The starting design is a 68-residue minibinder that lays two helices across an archaeal MoaD/ThiS family protein.

Target sequence: MPKIRVKLFANLREFTGTKELDVDSGTVRDVLQKLCRKFPGFEKMIFDGEKIKPYINVFLNGMNVLDNGGLETMLHTDDEIAIFPPVSGG

Starting binder: MSPEEALERLIFKIETLIDVIEFYKKYGHLSASGSEKILRIIRIYYESTVEFIEENREELLEALKRLL

In silico complex, binder last:
């Protein structure tokens, strides 16, 4: 399994107690699912059913995932996933 | 909110903002679409920080006086 660096921002840091962690996973979706298992309640912060909530931004190596390969994008060791939740900007 | 809590929250917001700015420095050149999204995130986090400072001005000033 590739080792993936995950970076969490804003209220995701408060919720999980960490700003980053390593996850062994082959796809972006699997990374997110493993985060949901590790942190109970995380799924309600980022998922609406099977889809990512509006205004959640997930980046893979600086490229927005939904604009490129989507959640089934395959990962390689040392890939970086960054997750930005919406902040109360209104 | 106590002065100490307000200062800790401000530090947290500033650290988060610095980290998003570093993310932009690392990846902001890759595409115009990605750059635009990251810059919008920076703006939103910055505005949230400014709002927090304005809402907690007295507590934050008291916290800083205690350090000096």
């Amino acid at each position: 399994m590739p080792k993936i660096r995950v970076k969490l921002f804003a209220n995701l840091r408060e919720f999980t107690g960490t700003k980053e962690l390593d996850v062994d996973s082959g796809t972006v979706r699997d990374v997110l699912q493993k985060l949901c298992r590790k942190f109970p309640g995380f799924e309600k912060m980022i998922f609406d059913g099977e889809k990512i909530k509006p205004y959640i931004n997930v980046f893979l190596n600086g490229m927005n995932v939904l604009d490129n390969g989507g959640l089934e994008t395959m990962l390689h060791t040392d890939d970086e996933i960054a997750i930005f939740p919406p902040v109360s900007g209104g | 909110m106590s002065p100490e809590e307000a200062l800790e929250r401000l530090i947290f917001k500033i650290e988060t903002l610095i980290d998003v700015i570093e993310f932009y420095k690392k990846y902001g050149h890759l595409s115009a679409s990605g750059s635009e999204k990251i810059l919008r995130i920076i703006r939103i986090y910055y505005e949230s920080t400014v709002e927090f400072i304005e809402e907690n001005r007295e507590e934050l000033l008291e916290a800083l006086k205690r350090l000096l």

Binder Val20, Phe23, Ile38 and Ile41 cover a hydrophobic patch on the target's strands, built around Phe9, Phe59 and Phe84. Around it, the binder meets charged side chains and loops. All structures and outcomes here are computed, so however plausible they seem, none has been measured.

## Step 1: E15D

Binder Glu15, on helix 1, only grazes target Arg13. What does shortening it with E15D do?

Result: Predicted binding is essentially unchanged, and the starting design remains the baseline. Asp15 forms salt bridges with target Arg13 and Lys19, but the cost of shedding water may offset their benefit.

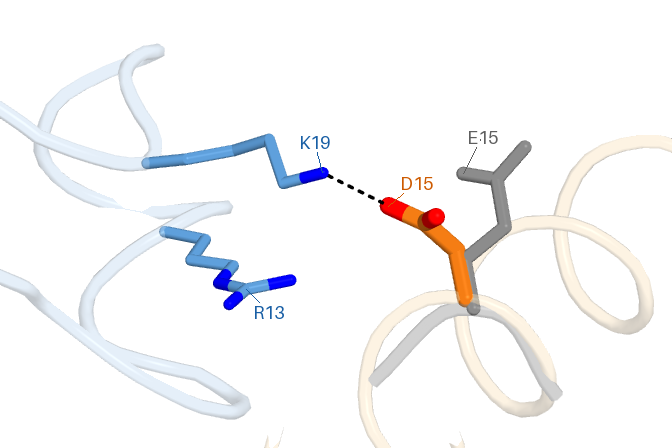
E15D beside target Arg13 and Lys19, with the old side chain gray, the new one orange and target residues blue. These views use one predicted model apiece and draw its polar contacts as dashes; the text goes by what most predictions agree on, which may be fewer bonds.

## Step 2: E15F+Y27F

Binder Glu15 brushes target Arg13, while binder Tyr27 rests on target Asn61, Gly62 and Glu80, hydrogen-bonding to the last. How does E15F+Y27F fare?

Result: The pair greatly underperforms in silico and is dropped. No reliable pose emerges. Losing the tyrosine hydroxyl may matter, but neither mutation can be singled out.

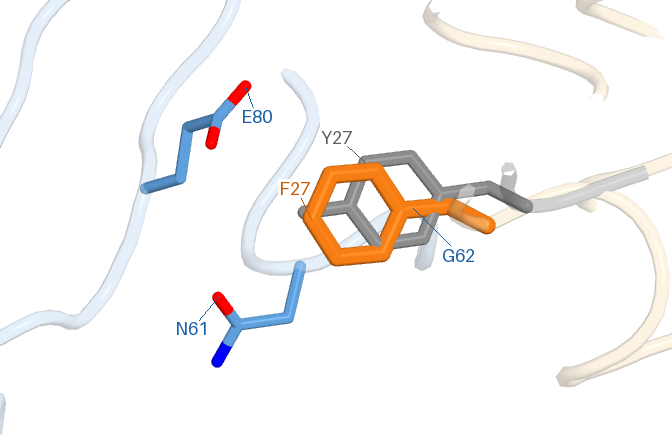
Y27F with target Asn61, Gly62 and Glu80.

## Step 3: L30F

Binder Leu30 lies against Gly62 and Met63 in a target loop. What happens when L30F puts a ring there?

Result: The modelled interaction gets weaker, so leucine stays. Phe30 only skims target Asn61 and Met63, suggesting that the rigid ring fits this loop less snugly.

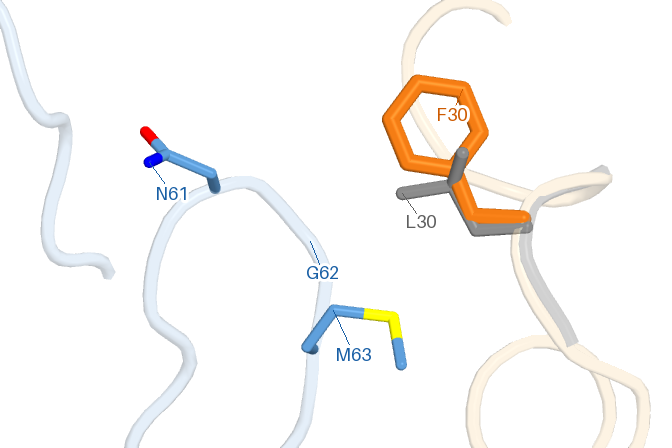
L30F with target Asn61, Gly62 and Met63.

## Step 4: F12V

Binder Phe12 contacts target Ala10, Arg13 and Glu14. What follows from shrinking it with F12V?

Result: F12V is predicted to boost binding and joins the baseline. Val12 still touches target Arg13 and Glu14. Binder Thr16 and Asp19 now reach target Phe9, and Thr16 hydrogen-bonds to the backbone of target Ala10. Less bulk probably lets helix 1 settle closer.

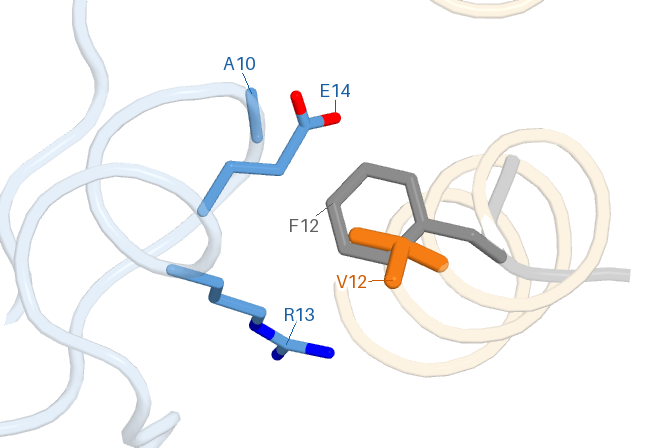
F12V with target Ala10, Arg13 and Glu14.

## Step 5: E15R

Binder Glu15 makes only glancing contact with target Arg13. How does reversing its charge with E15R play out?

Result: The mutation is predicted to weaken binding and is discarded. Arg15 also scarcely meets the target, while binder Val12 loses target Arg13, binder Thr16 its backbone hydrogen bond, and binder Asp19 its bridge to target Lys19. Repulsion from this positive patch may displace the helix.

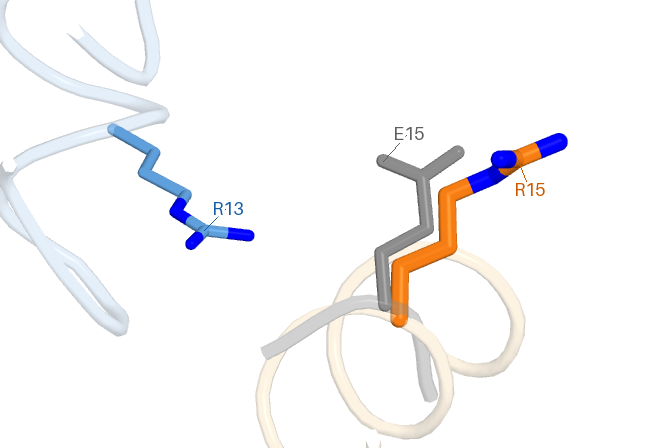
E15R with target Arg13.

## Step 6: Y45F

On helix 2, binder Tyr45 touches target Ala10, Phe84 and Val87 and hydrogen-bonds to the backbone of target Pro85. What does removing its hydroxyl with Y45F do?

Result: The modelled interaction gets much weaker, and tyrosine stays. Phe45 keeps the ring's contacts but cannot make the hydrogen bond, and binder Val12 and Thr16 lose contacts too. The hydroxyl seems to help position the whole binder.

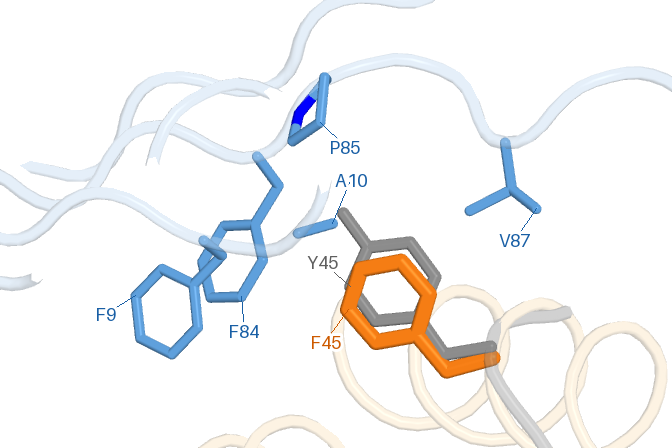
Y45F with target Ala10, Phe84, Pro85 and Val87.

## Step 7: Y27W

Binder Tyr27 sits against target Asn61 and Gly62 and hydrogen-bonds to target Glu80. How does the larger ring of Y27W compare?

Result: The two perform about equally in silico, so the baseline stands. Trp27 preserves these contacts, its ring NH presumably replacing the hydroxyl as donor. Elsewhere, binder Lys26 nears the like-charged target Lys7, and binder Val12 leaves target Arg13.

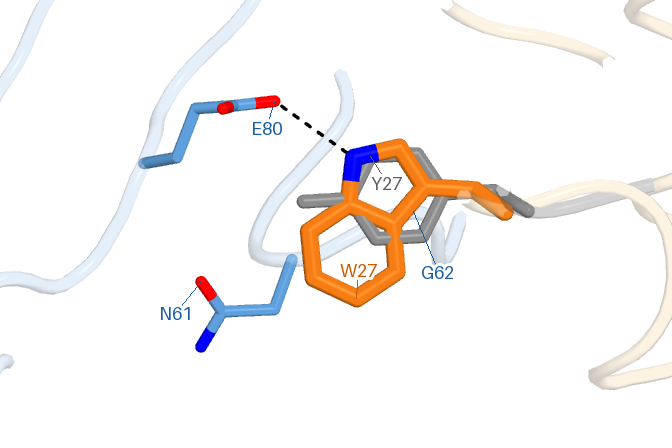
Y27W with target Asn61, Gly62 and Glu80.

## Step 8: V12L

Binder Val12 leans on target Arg13 and Glu14. What does the extra carbon of V12L do?

Result: Predicted binding holds about level, and valine is retained. Leu12 contacts only target Glu14, so this position appears to tolerate some variation in shape.

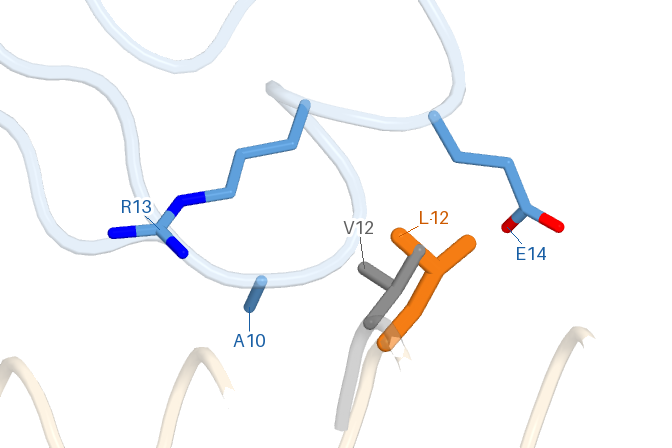
V12L with target Ala10, Arg13 and Glu14.

## Step 9: I44M

Binder Ile44 touches Val87 in a target loop. How does the longer, unbranched side chain of I44M fare?

Result: The modelled interaction gets stronger, and I44M is carried forward. Met44 reaches target Pro86 as well as Val87, although binder Val20 loses target Phe9. Flexible methionine likely follows this nonpolar stretch of loop more closely.

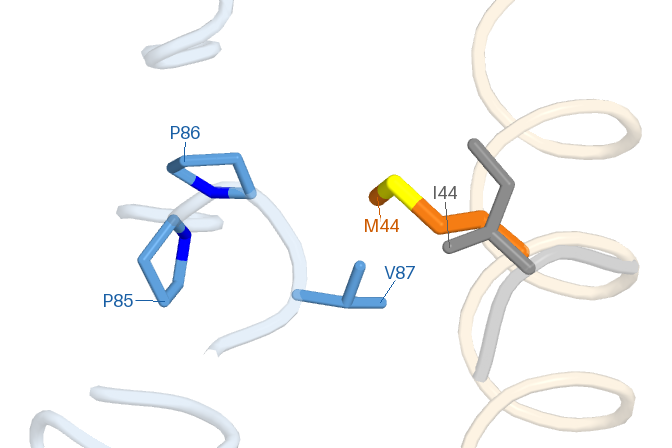
I44M with target Pro85, Pro86 and Val87.

## Step 10: D19Y

Binder Asp19 contacts target Phe9 and forms salt bridges with target Arg13 and Lys19. What comes of trading charge for a ring with D19Y?

Result: D19Y is predicted to diminish binding sharply and is set aside. Tyr19 meets target Lys7 and Phe9 and hydrogen-bonds to target Glu80, but the bridges vanish and binder Thr16 leaves target Ala10. The acid probably anchors helix 1 to the positive patch.

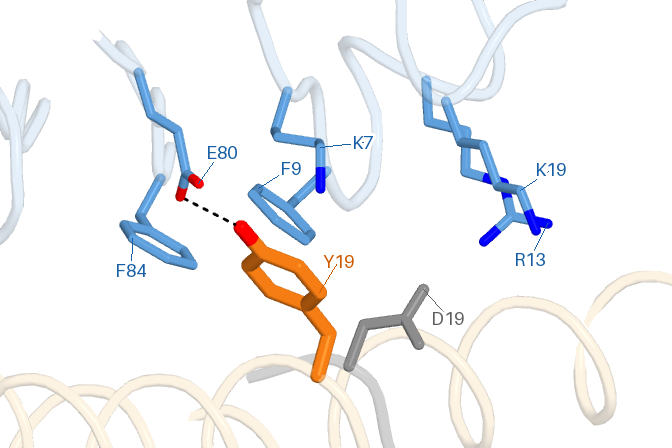
D19Y with target Lys7, Phe9, Arg13, Lys19 and Glu80.

## Step 11: T16S+I38L

Binder Thr16 touches target Phe9 and Ala10, bonding to the latter's backbone, and binder Ile38 rests on target Phe59. What does T16S+I38L do?

Result: This variant underperforms in silico and is not kept. Ser16 retains the hydrogen bond without the packing, Leu38 adds target Phe84, and binder Asp19 loses its bridge to target Lys19. Threonine's methyl group may be missed, though the mutations are not tested separately.

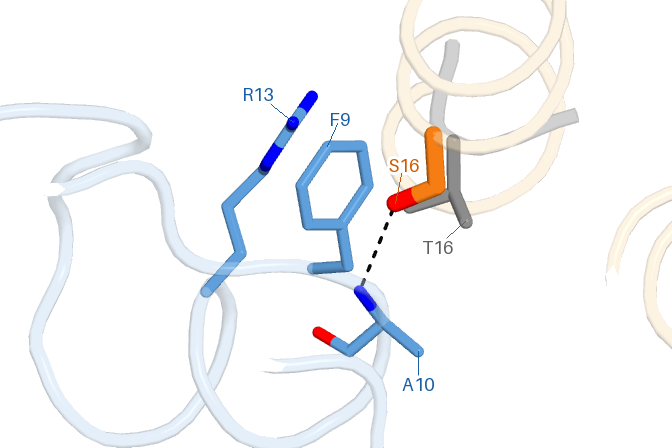
T16S with target Phe9, Ala10 and Arg13.

## Step 12: V20K

Binder Val20 sits on target Phe84. What happens when V20K introduces a long, charged side chain?

Result: V20K is predicted to weaken binding severely, so valine remains. The model finds no dependable placement for the binder. Burying a charge against the aromatic patch is the likely problem.

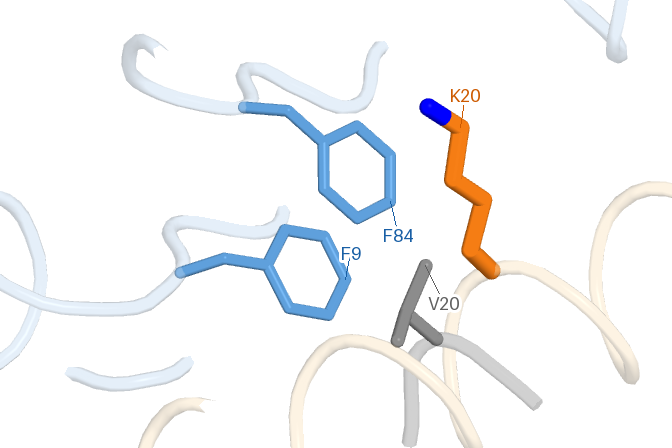
V20K with target Phe9 and Phe84.

## Step 13: V12K+K37Q

Binder Val12 contacts target Arg13 and Glu14, while binder Lys37 touches target Asn64 and forms a salt bridge with target Asp67. How does V12K+K37Q compare?

Result: The pair is predicted to strengthen binding and enters the baseline. Lys12 lies against target Glu14, Gln37 hydrogen-bonds to target Asn64 and Asp67, and binder Val20 regains target Phe9. Binder Arg9 loses its bridge to target Glu14, and binder Tyr45 leaves target Phe84. An amide, both donor and acceptor, may suit the polar site, but the credit cannot be divided.

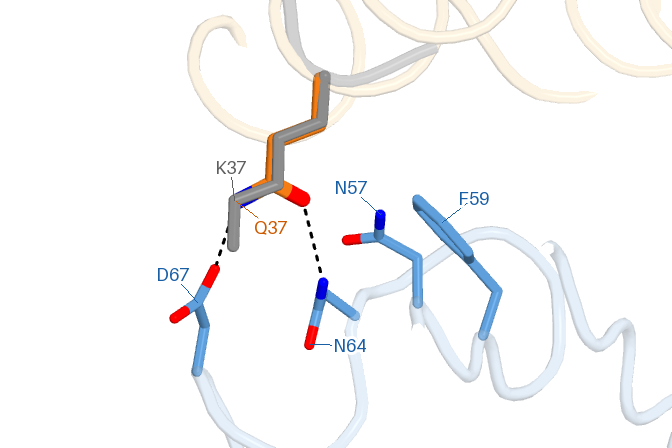
K37Q with target Asn57, Phe59, Asn64 and Asp67.

## Step 14: M44I+S48I

Binder Met44 spans target Pro86 and Val87, and binder Ser48 also touches that valine. What is the effect of M44I+S48I?

Result: The modelled interaction gets weaker, leaving the baseline in place. Both isoleucines contact target Val87, but neither reaches Pro86, and binder Tyr45 loses its backbone hydrogen bond. This fits methionine's advantage in step 9, though S48I may contribute.

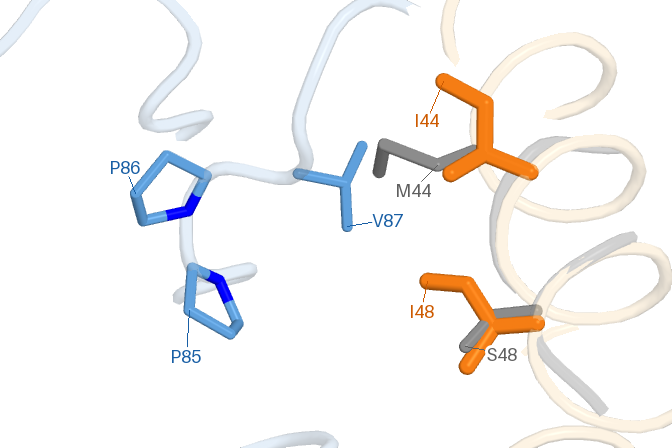
M44I+S48I with target Pro85, Pro86 and Val87.

## Step 15: Y27M

Binder Tyr27 covers target Asn61 and Gly62 and donates a hydrogen bond to target Glu80. How does the flexible side chain of Y27M do there?

Result: It underperforms by a wide margin in silico and is dropped. Met27 touches the same residues without the hydrogen bond, and binder Leu30 loses target Gly62 and Met63. Since tryptophan is tolerated, the site seems to favor a ring carrying a donor.

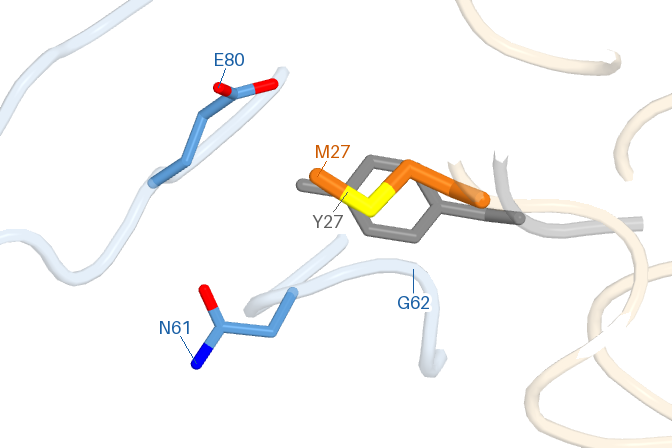
Y27M with target Asn61, Gly62 and Glu80.

## Step 16: V20M+Q37N

Binder Val20 contacts target Phe9 and Phe84, and binder Gln37 bonds to target Asn64 and Asp67. What if V20M+Q37N lengthens one and shortens the other?

Result: Together they are predicted to diminish binding greatly, and neither is kept. Met20 holds the same partners, Asn37 bonds only to target Asn64, and binder Lys12, Thr16 and Asp19 lose contacts. Crowding under helix 1, the shorter amide or both could be responsible.

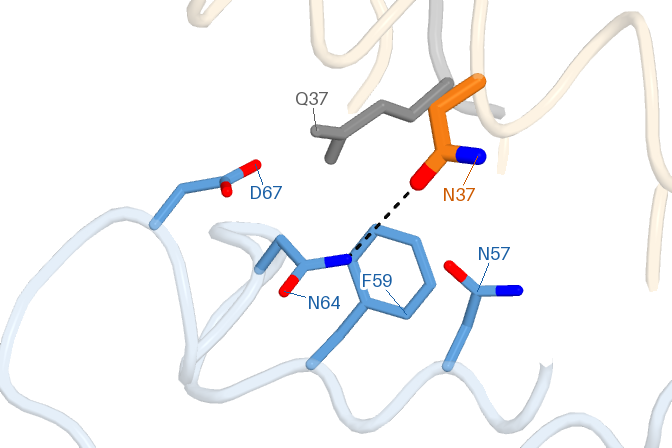
Q37N with target Asn57, Phe59, Asn64 and Asp67.

## Step 17: Y45H+S48D

Binder Tyr45 touches target Ala10 and Val87 and bonds to the target's Pro85 backbone, while binder Ser48 meets the same valine. What does Y45H+S48D do?

Result: The modelled interaction gets far weaker, so the baseline holds. Both new residues touch only target Val87, and binder Met44 loses target Pro86. Histidine may be too short for tyrosine's hydrogen bond, and aspartate may sit poorly beside a nonpolar loop.

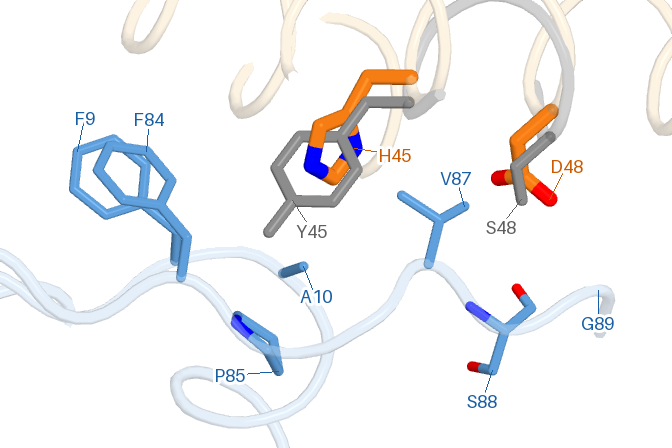
Y45H+S48D with target Ala10, Pro85 and Val87.

## Step 18: M44L+Y45D

Binder Met44 lies along target Pro86 and Val87, and binder Tyr45 engages target Ala10, Pro85 and Val87. How does M44L+Y45D fare?

Result: The combination is predicted to weaken binding and is discarded. Leu44 contacts only target Val87, which Asp45 hardly reaches and binder Ser48 loses. Reduced loop coverage is a plausible cause, but the contacts do not explain why the penalty is milder than for Y45F.

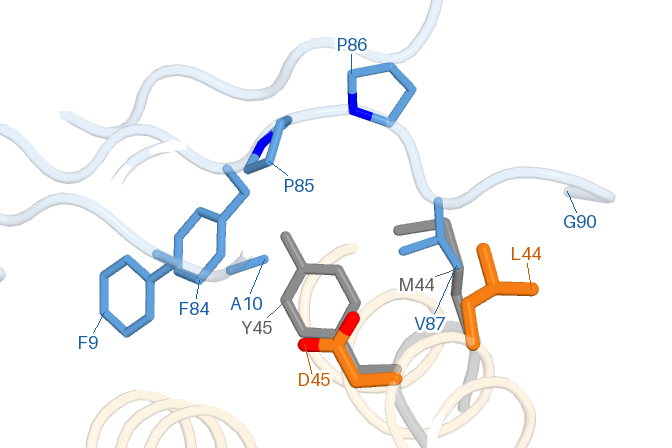
M44L+Y45D with target Ala10, Pro85, Pro86 and Val87.

## The final design and what the target favors

The best design carries F12K+K37Q+I44M relative to the start, which it far outperforms in silico, and its interface is modelled with confidence.

Final binder: MSPEEALERLIKKIETLIDVIEFYKKYGHLSASGSEQILRIIRMYYESTVEFIEENREELLEALKRLL

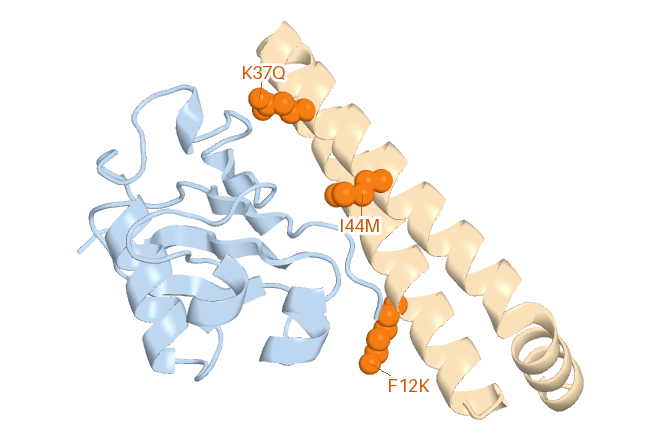
The final complex, with the target pale blue, the binder pale orange and side chains that differ from the start as orange spheres.

The predictions favor a nonpolar center, with binder Val20, Phe23, Ile38 and Ile41 covering target Phe9, Phe59 and Phe84. Beside it, they favor binder Thr16 against target Ala10 and an acid at binder position 19, facing target Arg13 and Lys19.

At the edges, they favor rings that donate hydrogen bonds: tyrosine or tryptophan at binder position 27 for target Glu80, and tyrosine at 45 for the backbone of target Pro85. Binder Leu30 and Met44 suit the target's loops. Binder Lys12 and Gln37 are supported only as a pair.

The models argue against phenylalanine at binder positions 12 or 30, positive charge at 15 or 20, and any swap that keeps the packing at 27 or 45 but gives up the hydrogen bond.